Interviewer: Which surface does this nanobody cover on its target, a DUF4878 domain-containing protein from Chryseobacterium?

The target: MIKKLAYNTFLILIVLSFFSCSKKENKFDNPIFSFFHELNDKNVDSFMKSYYSEKPDYVLSQYRIVLNQLKNSDITITDYNHYEGEKINIDGDTKNIFIISHDQEIITSVKVEDKKVKYLLSINKGKELIGWL

The starting nanobody: QVQLVESGGGLVQAGGSLRLSCAASGSISNIYVMGWYRQAPGKERELVAAIDFLDITKYADSVKGRFTISRDNAKNTVYLQMNSLKPEDTAVYYCNFESRTTIGKNDKVYDYWGKGTPVTVSS

The two are predicted to dock like this:
């Protein structure tokens, strides 16, 4: 009886943990969550050519490196204004700029425009943002 | 332990307006969703409105067109503008912030709740 009760309690905890993880889907049709869903579902080259079809080849070559780092990774997405680590300095409007990191290391800074992750890489002079690729 | 603090509740006549505010008592990283819930006596807590980190919103059907959720990104503060209030809107209103450690298989979701602010709408 005691073993059976302990077993049932253990099963309930495992099931709750599993369902909690699997129920963290994109509630809001959020373009950042949609971006990662599509990236993780497709081959990187296919994703890149469809999602970033307007970008020139030299940009796509650099994007591929970042996209390979992001695909199927555990990442943190932090609003630029709330990121507390060392980051690029932005003099101006920081709306819809996000820092994507893994294990507290910045992978990239991105900008959301037109309901998509429009810019995947910043152009920097030292620590200073001077543009977007 | 971080708690959310609601303000702006009270007694108001039907047809009136109230503006609720909610902020954290400390620092919360990676807030992905801010929301308002309400609970009337003897009823279950229900979603009223929610806003994500890209300002995409959702509303309960019963409040669409009357209530507006907004946030101040710099202050990690969420607001609920409640217009054309009805006696049926009488409830305790709770704010909720959802934060996450990561996006991926190892993510943990944390929900933060306020203690609630009462709203009474008289006939």
């Amino acid at each position: 009886m005691i073993k059976k009760l302990a077993y049932n309690t253990f099963l309930i905890l495992i099931v709750l943990s599993f369902f909690s993880c699997s129920k963290k889907e994109n509630k809001f049709d959020n373009p950042i969550f949609s971006f990662f869903h599509e990236l993780n579902d497709k081959n990187v080259d296919s994703f890149m050519k469809s999602y970033y079809s307007e970008k020139p080849d030299y940009v796509l070559s650099q994007y591929r490196i970042v996209l390979n780092q992001l695909k199927n990774s555990d990442i943190t997405i932090t609003d630029y204004n709330h990121y507390e680590g060392e980051k690029i300095n932005i003099d101006g409007d920081t709306k819809n700029i996000f820092i994507i990191s893994h294990d507290q290391e910045i992978i990239t800074s991105v900008k959301v425009e037109d309901k998509k992750v429009k810019y995947l890489l910043s152009i920097n002079k030292g620590k200073e943002l001077i543009g977007w690729l | 332990q971080v708690q959310l603090v609601e303000s702006g509740g009270g007694l108001v006549q039907a047809g009136g307006s109230l503006r609720l505010s909610c902020a954290a008592s400390g620092s919360i990283s990676n807030i992905y969703v801010m929301g308002w819930y309400r609970q009337a006596p003897g009823k279950e807590r229900e979603l009223v409105a929610a806003i994500d980190f890209l300002d995409i919103t959702k509303y309960a059907d019963s409040v669409k067109g009357r209530f507006t959720i907004s946030r101040d990104n710099a202050k990690n503060t969420v607001y609920l503008q409640m217009n054309s209030l009805k006696p049926e809107d009488t409830a305790v209103y709770y704010c909720n912030f959802e934060s996450r450690t990561t996006i991926g298989k190892n993510d943990k979701v944390y929900d933060y709740w306020g203690k609630g602010t009462p709203v009474t709408v008289s006939s």

Designer: It covers a loop bearing the target's Phe28 and Asn30, a helix with Ile32 and Phe33, and a strand from Ile75 to Asp79. Numbering runs sequentially along each chain, with no antibody scheme. All structures and effects here come from computer prediction, not measurement. The best design so far serves as the template for each round.

Interviewer: What happens with arginine in place of Ser27 and glycine in place of Tyr32, in the binder's CDR1?

Designer: The variant is expected to be a weaker binder. Tyr32 rests against the target's Phe33 and Ile77 and hydrogen-bonds to the Ile77 backbone. Glycine, lacking a side chain, does neither, and the pose shifts. Position 27 has no lasting contact either way.

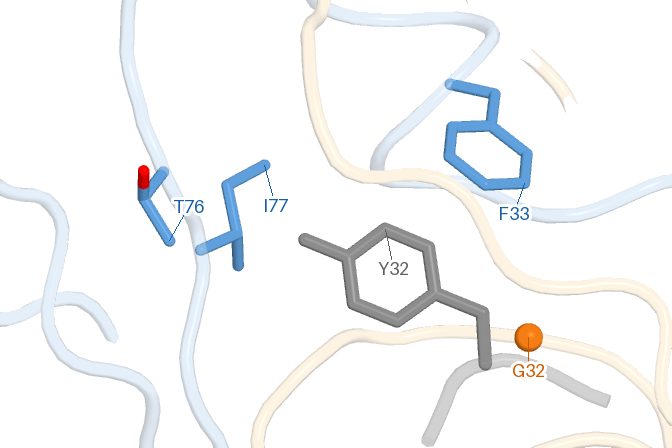
Glycine replacing Tyr32 near the target's Phe33, Thr76 and Ile77, with old side chains gray, new ones orange and target residues blue. Each close-up shows one of several predicted models, with close polar atoms joined by dashes; the text counts only contacts that most of the models share.

Interviewer: And phenylalanine in place of Tyr32, with isoleucine in place of Val109 in CDR3?

Designer: That comes out behind in the prediction. The ring still meets the target's Phe33, but the Ile77 contact and hydrogen bond disappear, suggesting that tyrosine's hydroxyl is useful here. Neither residue at 109 steadily touches the target.

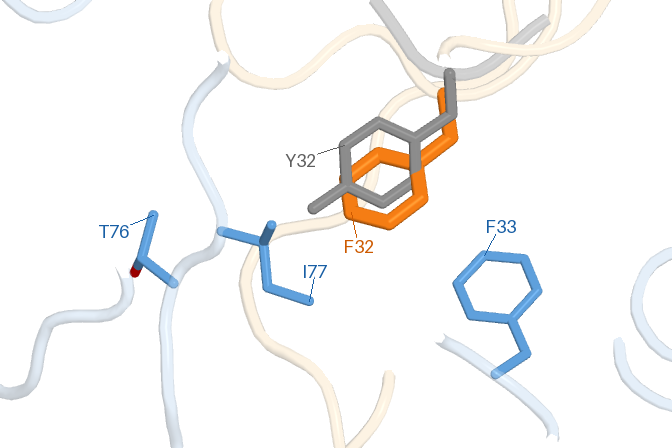
Phenylalanine replacing Tyr32 near the target's Phe33, Thr76 and Ile77.

Interviewer: What about isoleucine in place of Lys58 in CDR2, and asparagine in place of Lys105 in CDR3?

Designer: The pair is predicted to be helpful and enters the template. Ile58 gives up a hydrogen bond to the target's Lys27 backbone but keeps touching Phe28, whose ring may suit a hydrophobic neighbor. Position 105 retains its backbone hydrogen bond to the target's Asp74. No new contact explains the gain.

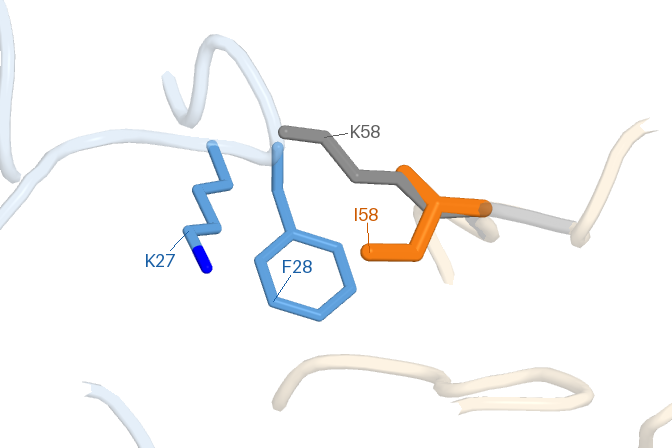
Isoleucine replacing Lys58 by the target's Lys27 and Phe28, with the old binder laid onto the new pose.

Interviewer: Suppose CDR3 takes valine in place of Arg100 and proline in place of Thr101?

Designer: This design comes out behind in the prediction. Arg100 only grazes the target's Lys24, and valine finds no steady partner. Proline preserves the backbone hydrogen bond to the target's Thr76. The cost may lie elsewhere, since the pose shifts and the binder loses links to the target's Val112, Lys95 and Asp79.

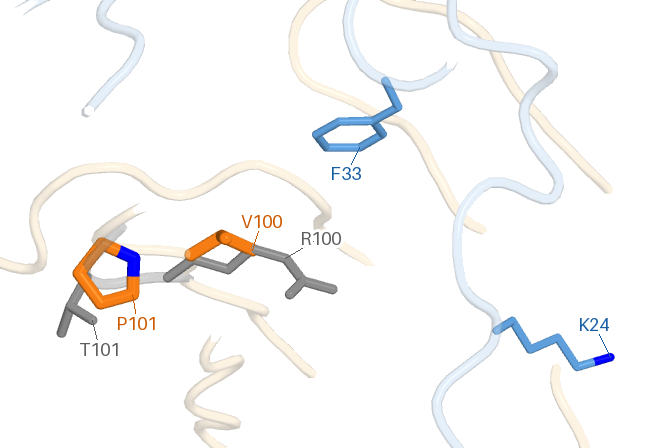
Valine and proline replacing Arg100 and Thr101, with the target's Lys24 and Phe33.

Interviewer: How about tyrosine in place of the binder's Asn30, aspartate in place of Phe53 and glutamate in place of Asp55?

Designer: Together they are predicted to be harmful. Tyr30 gains contact with the target's Phe33, Ile77 and Phe98, and Glu55 keeps the salt bridge to Lys95. But Phe53 in CDR2 sits among the target's Asn30, Ile32, Phe33 and Phe98, whereas aspartate, in a shifted pose, holds only Asn30. A charge probably suits that oily patch poorly.

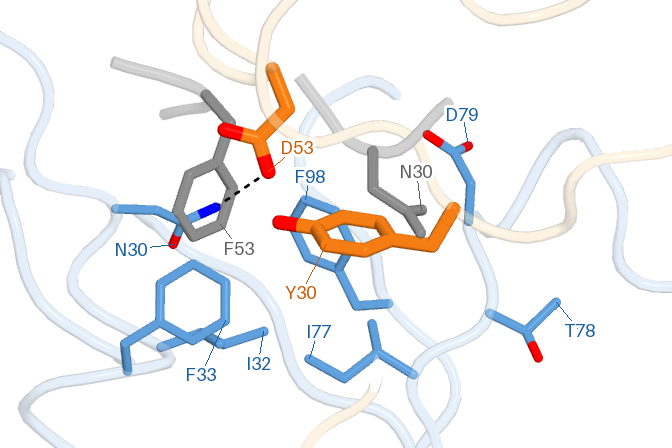
Aspartate replacing Phe53 and tyrosine replacing the binder's Asn30, by target residues including Ile32, Phe33, Ile77 and Phe98.

Interviewer: Next, asparagine in place of Ile56, alanine in place of Thr57 and valine in place of Thr102?

Designer: A much weaker binder is expected, and its placement is too uncertain to describe. In the template, Ile56 lies against the target's Phe28 and Asn30, Thr57 brushes Phe28, and Thr102 touches Asp74 and Ile75. A polar asparagine may cover Phe28 badly, though any of the swaps could be responsible.

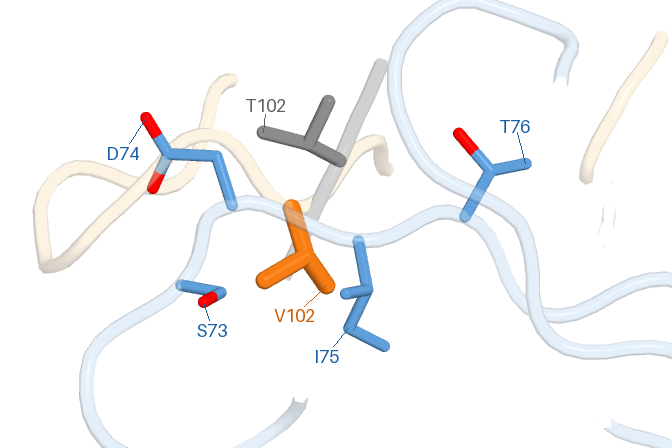
Valine replacing Thr102 near the target's Ser73 to Thr76, with the variant laid onto the template's pose.

Interviewer: What follows from asparagine in place of Tyr32, serine in place of Thr101 and threonine in place of Asp111?

Designer: The prediction puts it behind. Asn32 still touches the target's Phe33, but trades the hydrogen bond to Ile77 for one to Asn30. Ser101 loses the backbone bond to Thr76, and position 111 stays out of contact. The pose shifts, also breaking Asp55's salt bridge with the target's Lys95.

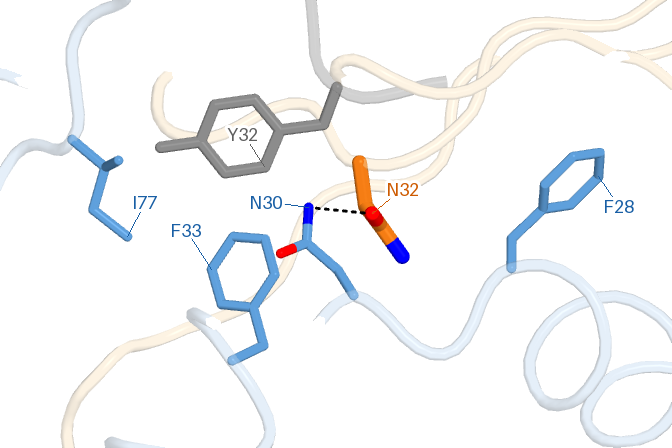
Asparagine replacing Tyr32 among the target's Phe28, Asn30, Phe33 and Ile77.

Interviewer: And tyrosine in place of Ile58, with lysine in place of Gly104?

Designer: These swaps are predicted to be harmful. Tyr58 adds the target's Lys27 to its Phe28 contact. Gly104 hardly reaches the target, while lysine hydrogen-bonds to the backbone of its Leu70, Lys71 and Ser73. Yet the pose moves, parting Phe53 from the target's Asn30, Asp55 from Lys95 and Thr102 from Ile75. The new bonds apparently fail to compensate.

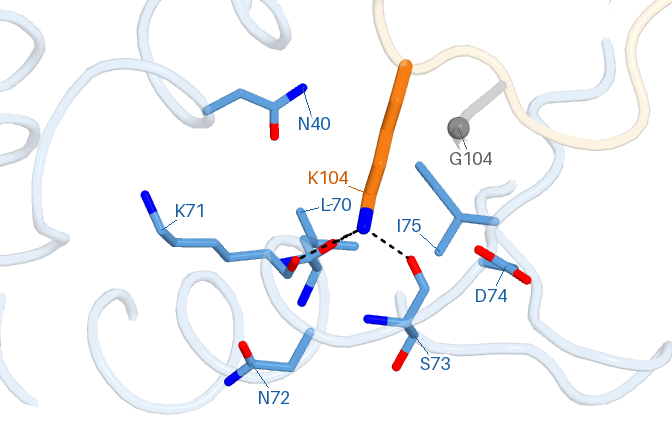
Lysine replacing Gly104 near the target's Asn40 and Leu70 to Ile75.

Interviewer: What of proline in place of Tyr32, asparagine in place of Asp52 and serine in place of Asp111?

Designer: That lands far behind in the prediction, without a reliable pose. Proline cannot supply Tyr32's aromatic ring or hydroxyl. Asp52 touches the target's Phe28 and hydrogen-bonds to its Asn30, and neutral asparagine may do that less well. Asp111 has no steady contact to lose.

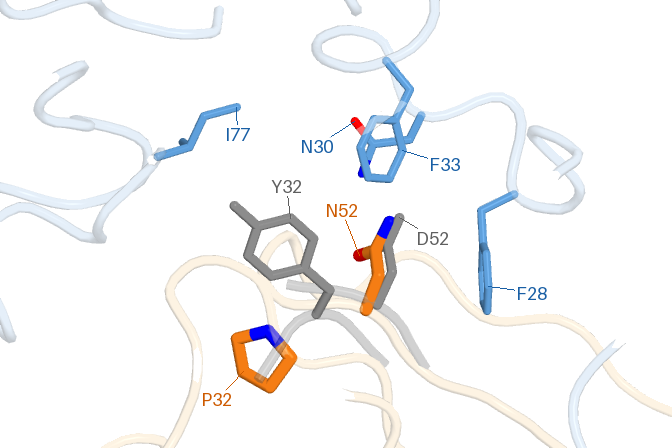
Asparagine and proline replacing Asp52 and Tyr32 by the target's Phe28, Asn30, Phe33 and Ile77, with the variant laid onto the template's pose.

Interviewer: What about alanine in place of Val33 in CDR1, with valine in place of Arg100 and proline in place of Thr101?

Designer: This is expected to be a stronger binder and becomes the template. Ala33 still touches the target's Phe28, Pro101 keeps the Thr76 bond, and Val100 now nestles against Lys24 and Phe33. Tyr32 gains the target's Lys24 and Phe28, while the binder's Asn30 takes over hydrogen bonding to the Ile77 backbone. Only Ala33 distinguishes this from the fourth round, so the smaller side chain seems to allow a pose that suits the other swaps.

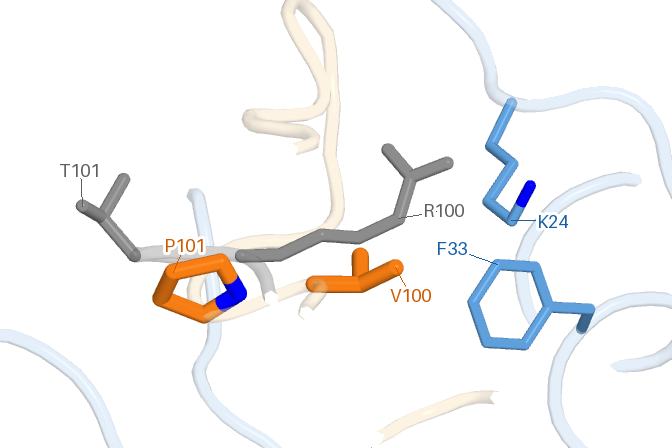
Valine and proline replacing Arg100 and Thr101, shown with the target's Lys24 and Phe33.

Interviewer: Then tyrosine in place of Ala33, valine in place of Ile56 and tryptophan in place of Ile103?

Designer: The set is predicted to be very harmful, leaving no trustworthy pose. Ala33 and Ile56 both touch the target's Phe28. Ile103 fits against its Phe33, Ile75 and Ile77 and pairs backbone to backbone with Ile75. Large rings could crowd either site, and valine may cover less of Phe28.

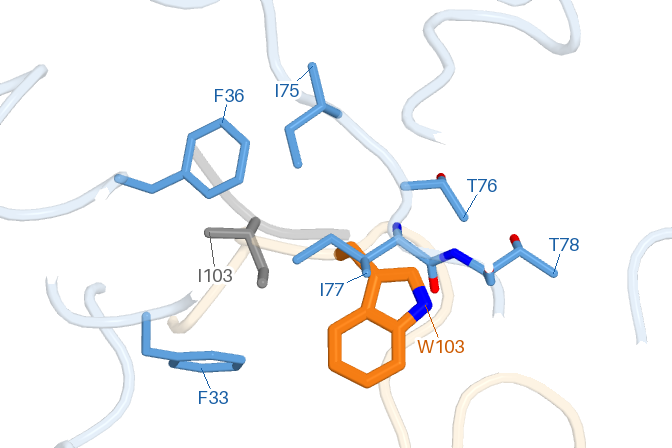
Tryptophan replacing Ile103 near the target's Phe33, Phe36 and Ile75 to Thr78, with the variant laid onto the template's pose.

Interviewer: How do threonine in place of Tyr32, valine in place of Phe53 and tyrosine in place of Asp107 fare?

Designer: They come out far behind in the prediction. Thr32 loses all steady contact, and Val53 reaches only the target's Phe98. Asp107 in CDR3 lies along the target's Lys23 and Lys24 and hydrogen-bonds to the backbone of Ser22 and Lys24, whereas tyrosine merely skims Phe33. The binder's Glu98 also loses its salt bridge to Lys24.

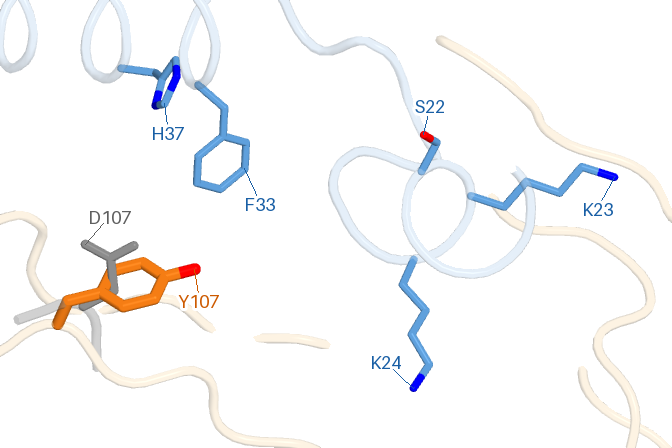
Tyrosine replacing Asp107 near the target's Ser22, Lys23, Lys24, Phe33 and His37.

Interviewer: And glutamine in place of Leu54, with methionine in place of Ile56, both in CDR2?

Designer: Expect a much weaker binder, one the prediction cannot place with confidence. Leu54 covers the target's Pro31, Ile32 and Phe98, a nonpolar surface that probably disfavors glutamine. Methionine is hydrophobic but more flexible than isoleucine, and may fit Phe28 differently.

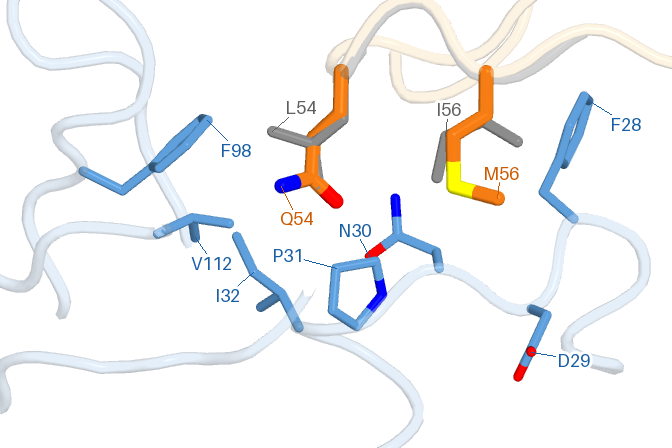
Glutamine and methionine replacing Leu54 and Ile56 by target residues including Phe28, Pro31, Ile32 and Phe98, with the variant laid onto the template's pose.

Interviewer: What about glutamate in place of the binder's Asn30, and glutamine in place of both Tyr32 and Asp107?

Designer: The combination is predicted to be harmful. Glu30 exchanges the bond to the target's Ile77 backbone for one to Thr78. Gln32 just brushes Ile77, abandoning tyrosine's spread across Lys24, Phe28, Asn30 and Phe33. Gln107 only grazes Lys24, perhaps because that lysine-rich loop prefers a short acidic partner.

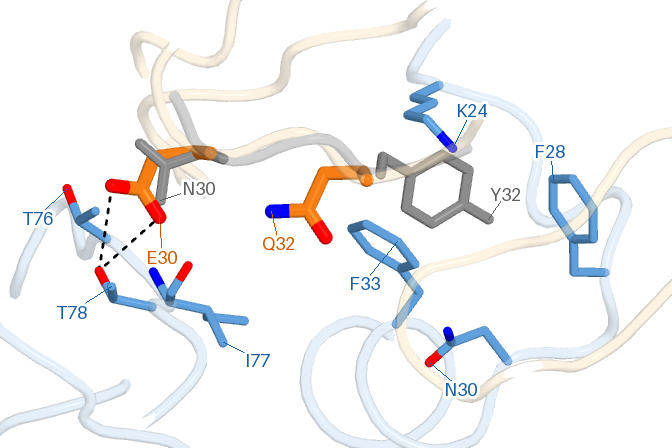
Glutamine replacing Tyr32 and glutamate replacing the binder's Asn30, near target residues including Phe28, Phe33, Ile77 and Thr78.

Interviewer: And threonine in place of Ile56, with tryptophan in place of Val109?

Designer: That is expected to be a weaker binder. Thr56 still touches the target's Phe28, though with a more polar side chain. Trp109 adds Phe33 to valine's Lys24 contact, and Asp111 gains a salt bridge to Lys24. However, Tyr32 and Val100 lose Lys24, and Phe53 loses Phe33, so the bulky ring may displace its neighbors.

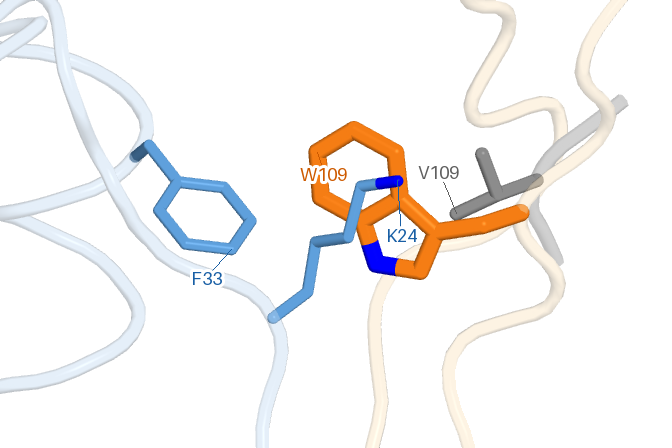
Tryptophan replacing Val109 beside the target's Lys24 and Phe33.

Interviewer: What happens with aspartate in place of the binder's Asn30, serine in place of Asp55 and proline in place of Ile103?

Designer: The design falls far behind in the prediction. Asp30 loses the bond to the target's Ile77, and Ser55 loses a faint Lys95 contact. Proline has no backbone NH, which may explain why the pairing with Ile75 vanishes. It moves to the target's Phe36 and Asn40, and the shifted pose also undoes the contacts of Val100 and Pro101.

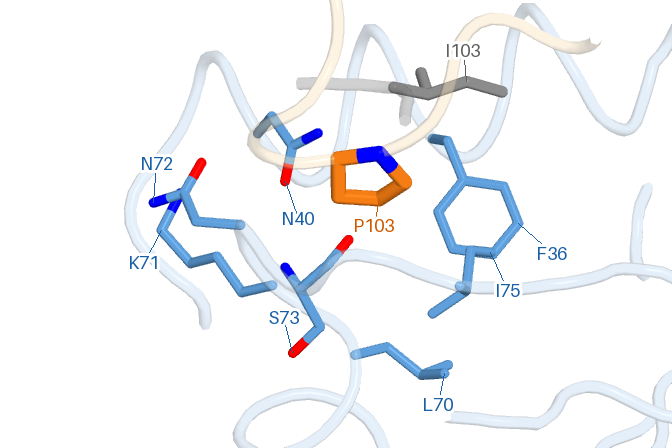
Proline replacing Ile103 near target residues including Phe36, Asn40 and Ile75, with the old binder laid onto the new pose.

Interviewer: And valine in place of Phe53, with leucine in place of Thr102?

Designer: This pair is predicted to be very harmful, and no dependable pose emerges. Valine is probably too short to span the target's Ile32, Phe33 and Phe98 as phenylalanine does. Leucine also replaces a polar neighbor of the target's Asp74, so the blame cannot be apportioned.

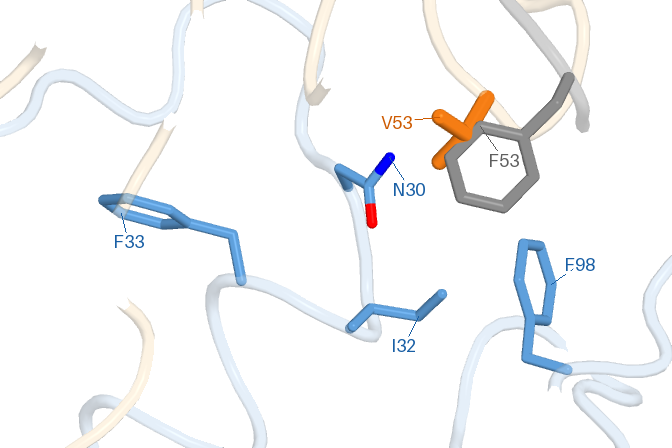
Valine replacing Phe53 among the target's Asn30, Ile32, Phe33 and Phe98.

Interviewer: Which design is best overall?

Designer: The template from the tenth round, carrying Ala33, Ile58, Val100, Pro101 and Asn105. It comes out far ahead of the start in the prediction, with a moderately confident interface.

Its sequence: QVQLVESGGGLVQAGGSLRLSCAASGSISNIYAMGWYRQAPGKERELVAAIDFLDITIYADSVKGRFTISRDNAKNTVYLQMNSLKPEDTAVYYCNFESVPTIGNNDKVYDYWGKGTPVTVSS

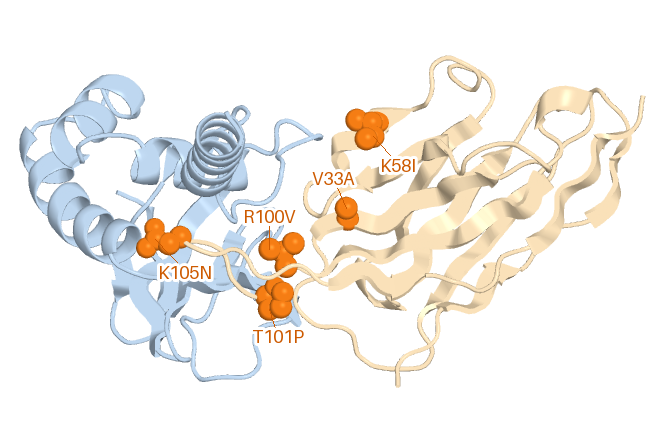
The whole final complex, with the target pale blue, the binder pale orange and side chains that differ from the start as orange spheres.

Interviewer: What does this target want from a binder?

Designer: The predictions favor hydrophobic cover for its aromatic residues. The binder's Ile56, Ile58 and a small Ala33 surround the target's Phe28, Tyr32 spans Phe28 and Phe33, and Phe53 and Leu54 cover Ile32 and Phe98. Val100 and Ile103 also meet Phe33, with Ile103 pairing to the strand at Ile75.

Polar contacts complete the interface. The binder's Asn30 bonds to the target's Ile77 backbone, Asp52 bonds to the target's Asn30, and acidic Glu98 and Asp107 engage the loop around Lys24.

The predictions discourage replacing Tyr32, shrinking Phe53, putting polar residues at 54 or 56, placing proline at 103, and adding large rings at 33, 103 or 109. Those swaps all come in groups, so each warning is an inference. Extra contacts also offer little when they unsettle existing ones.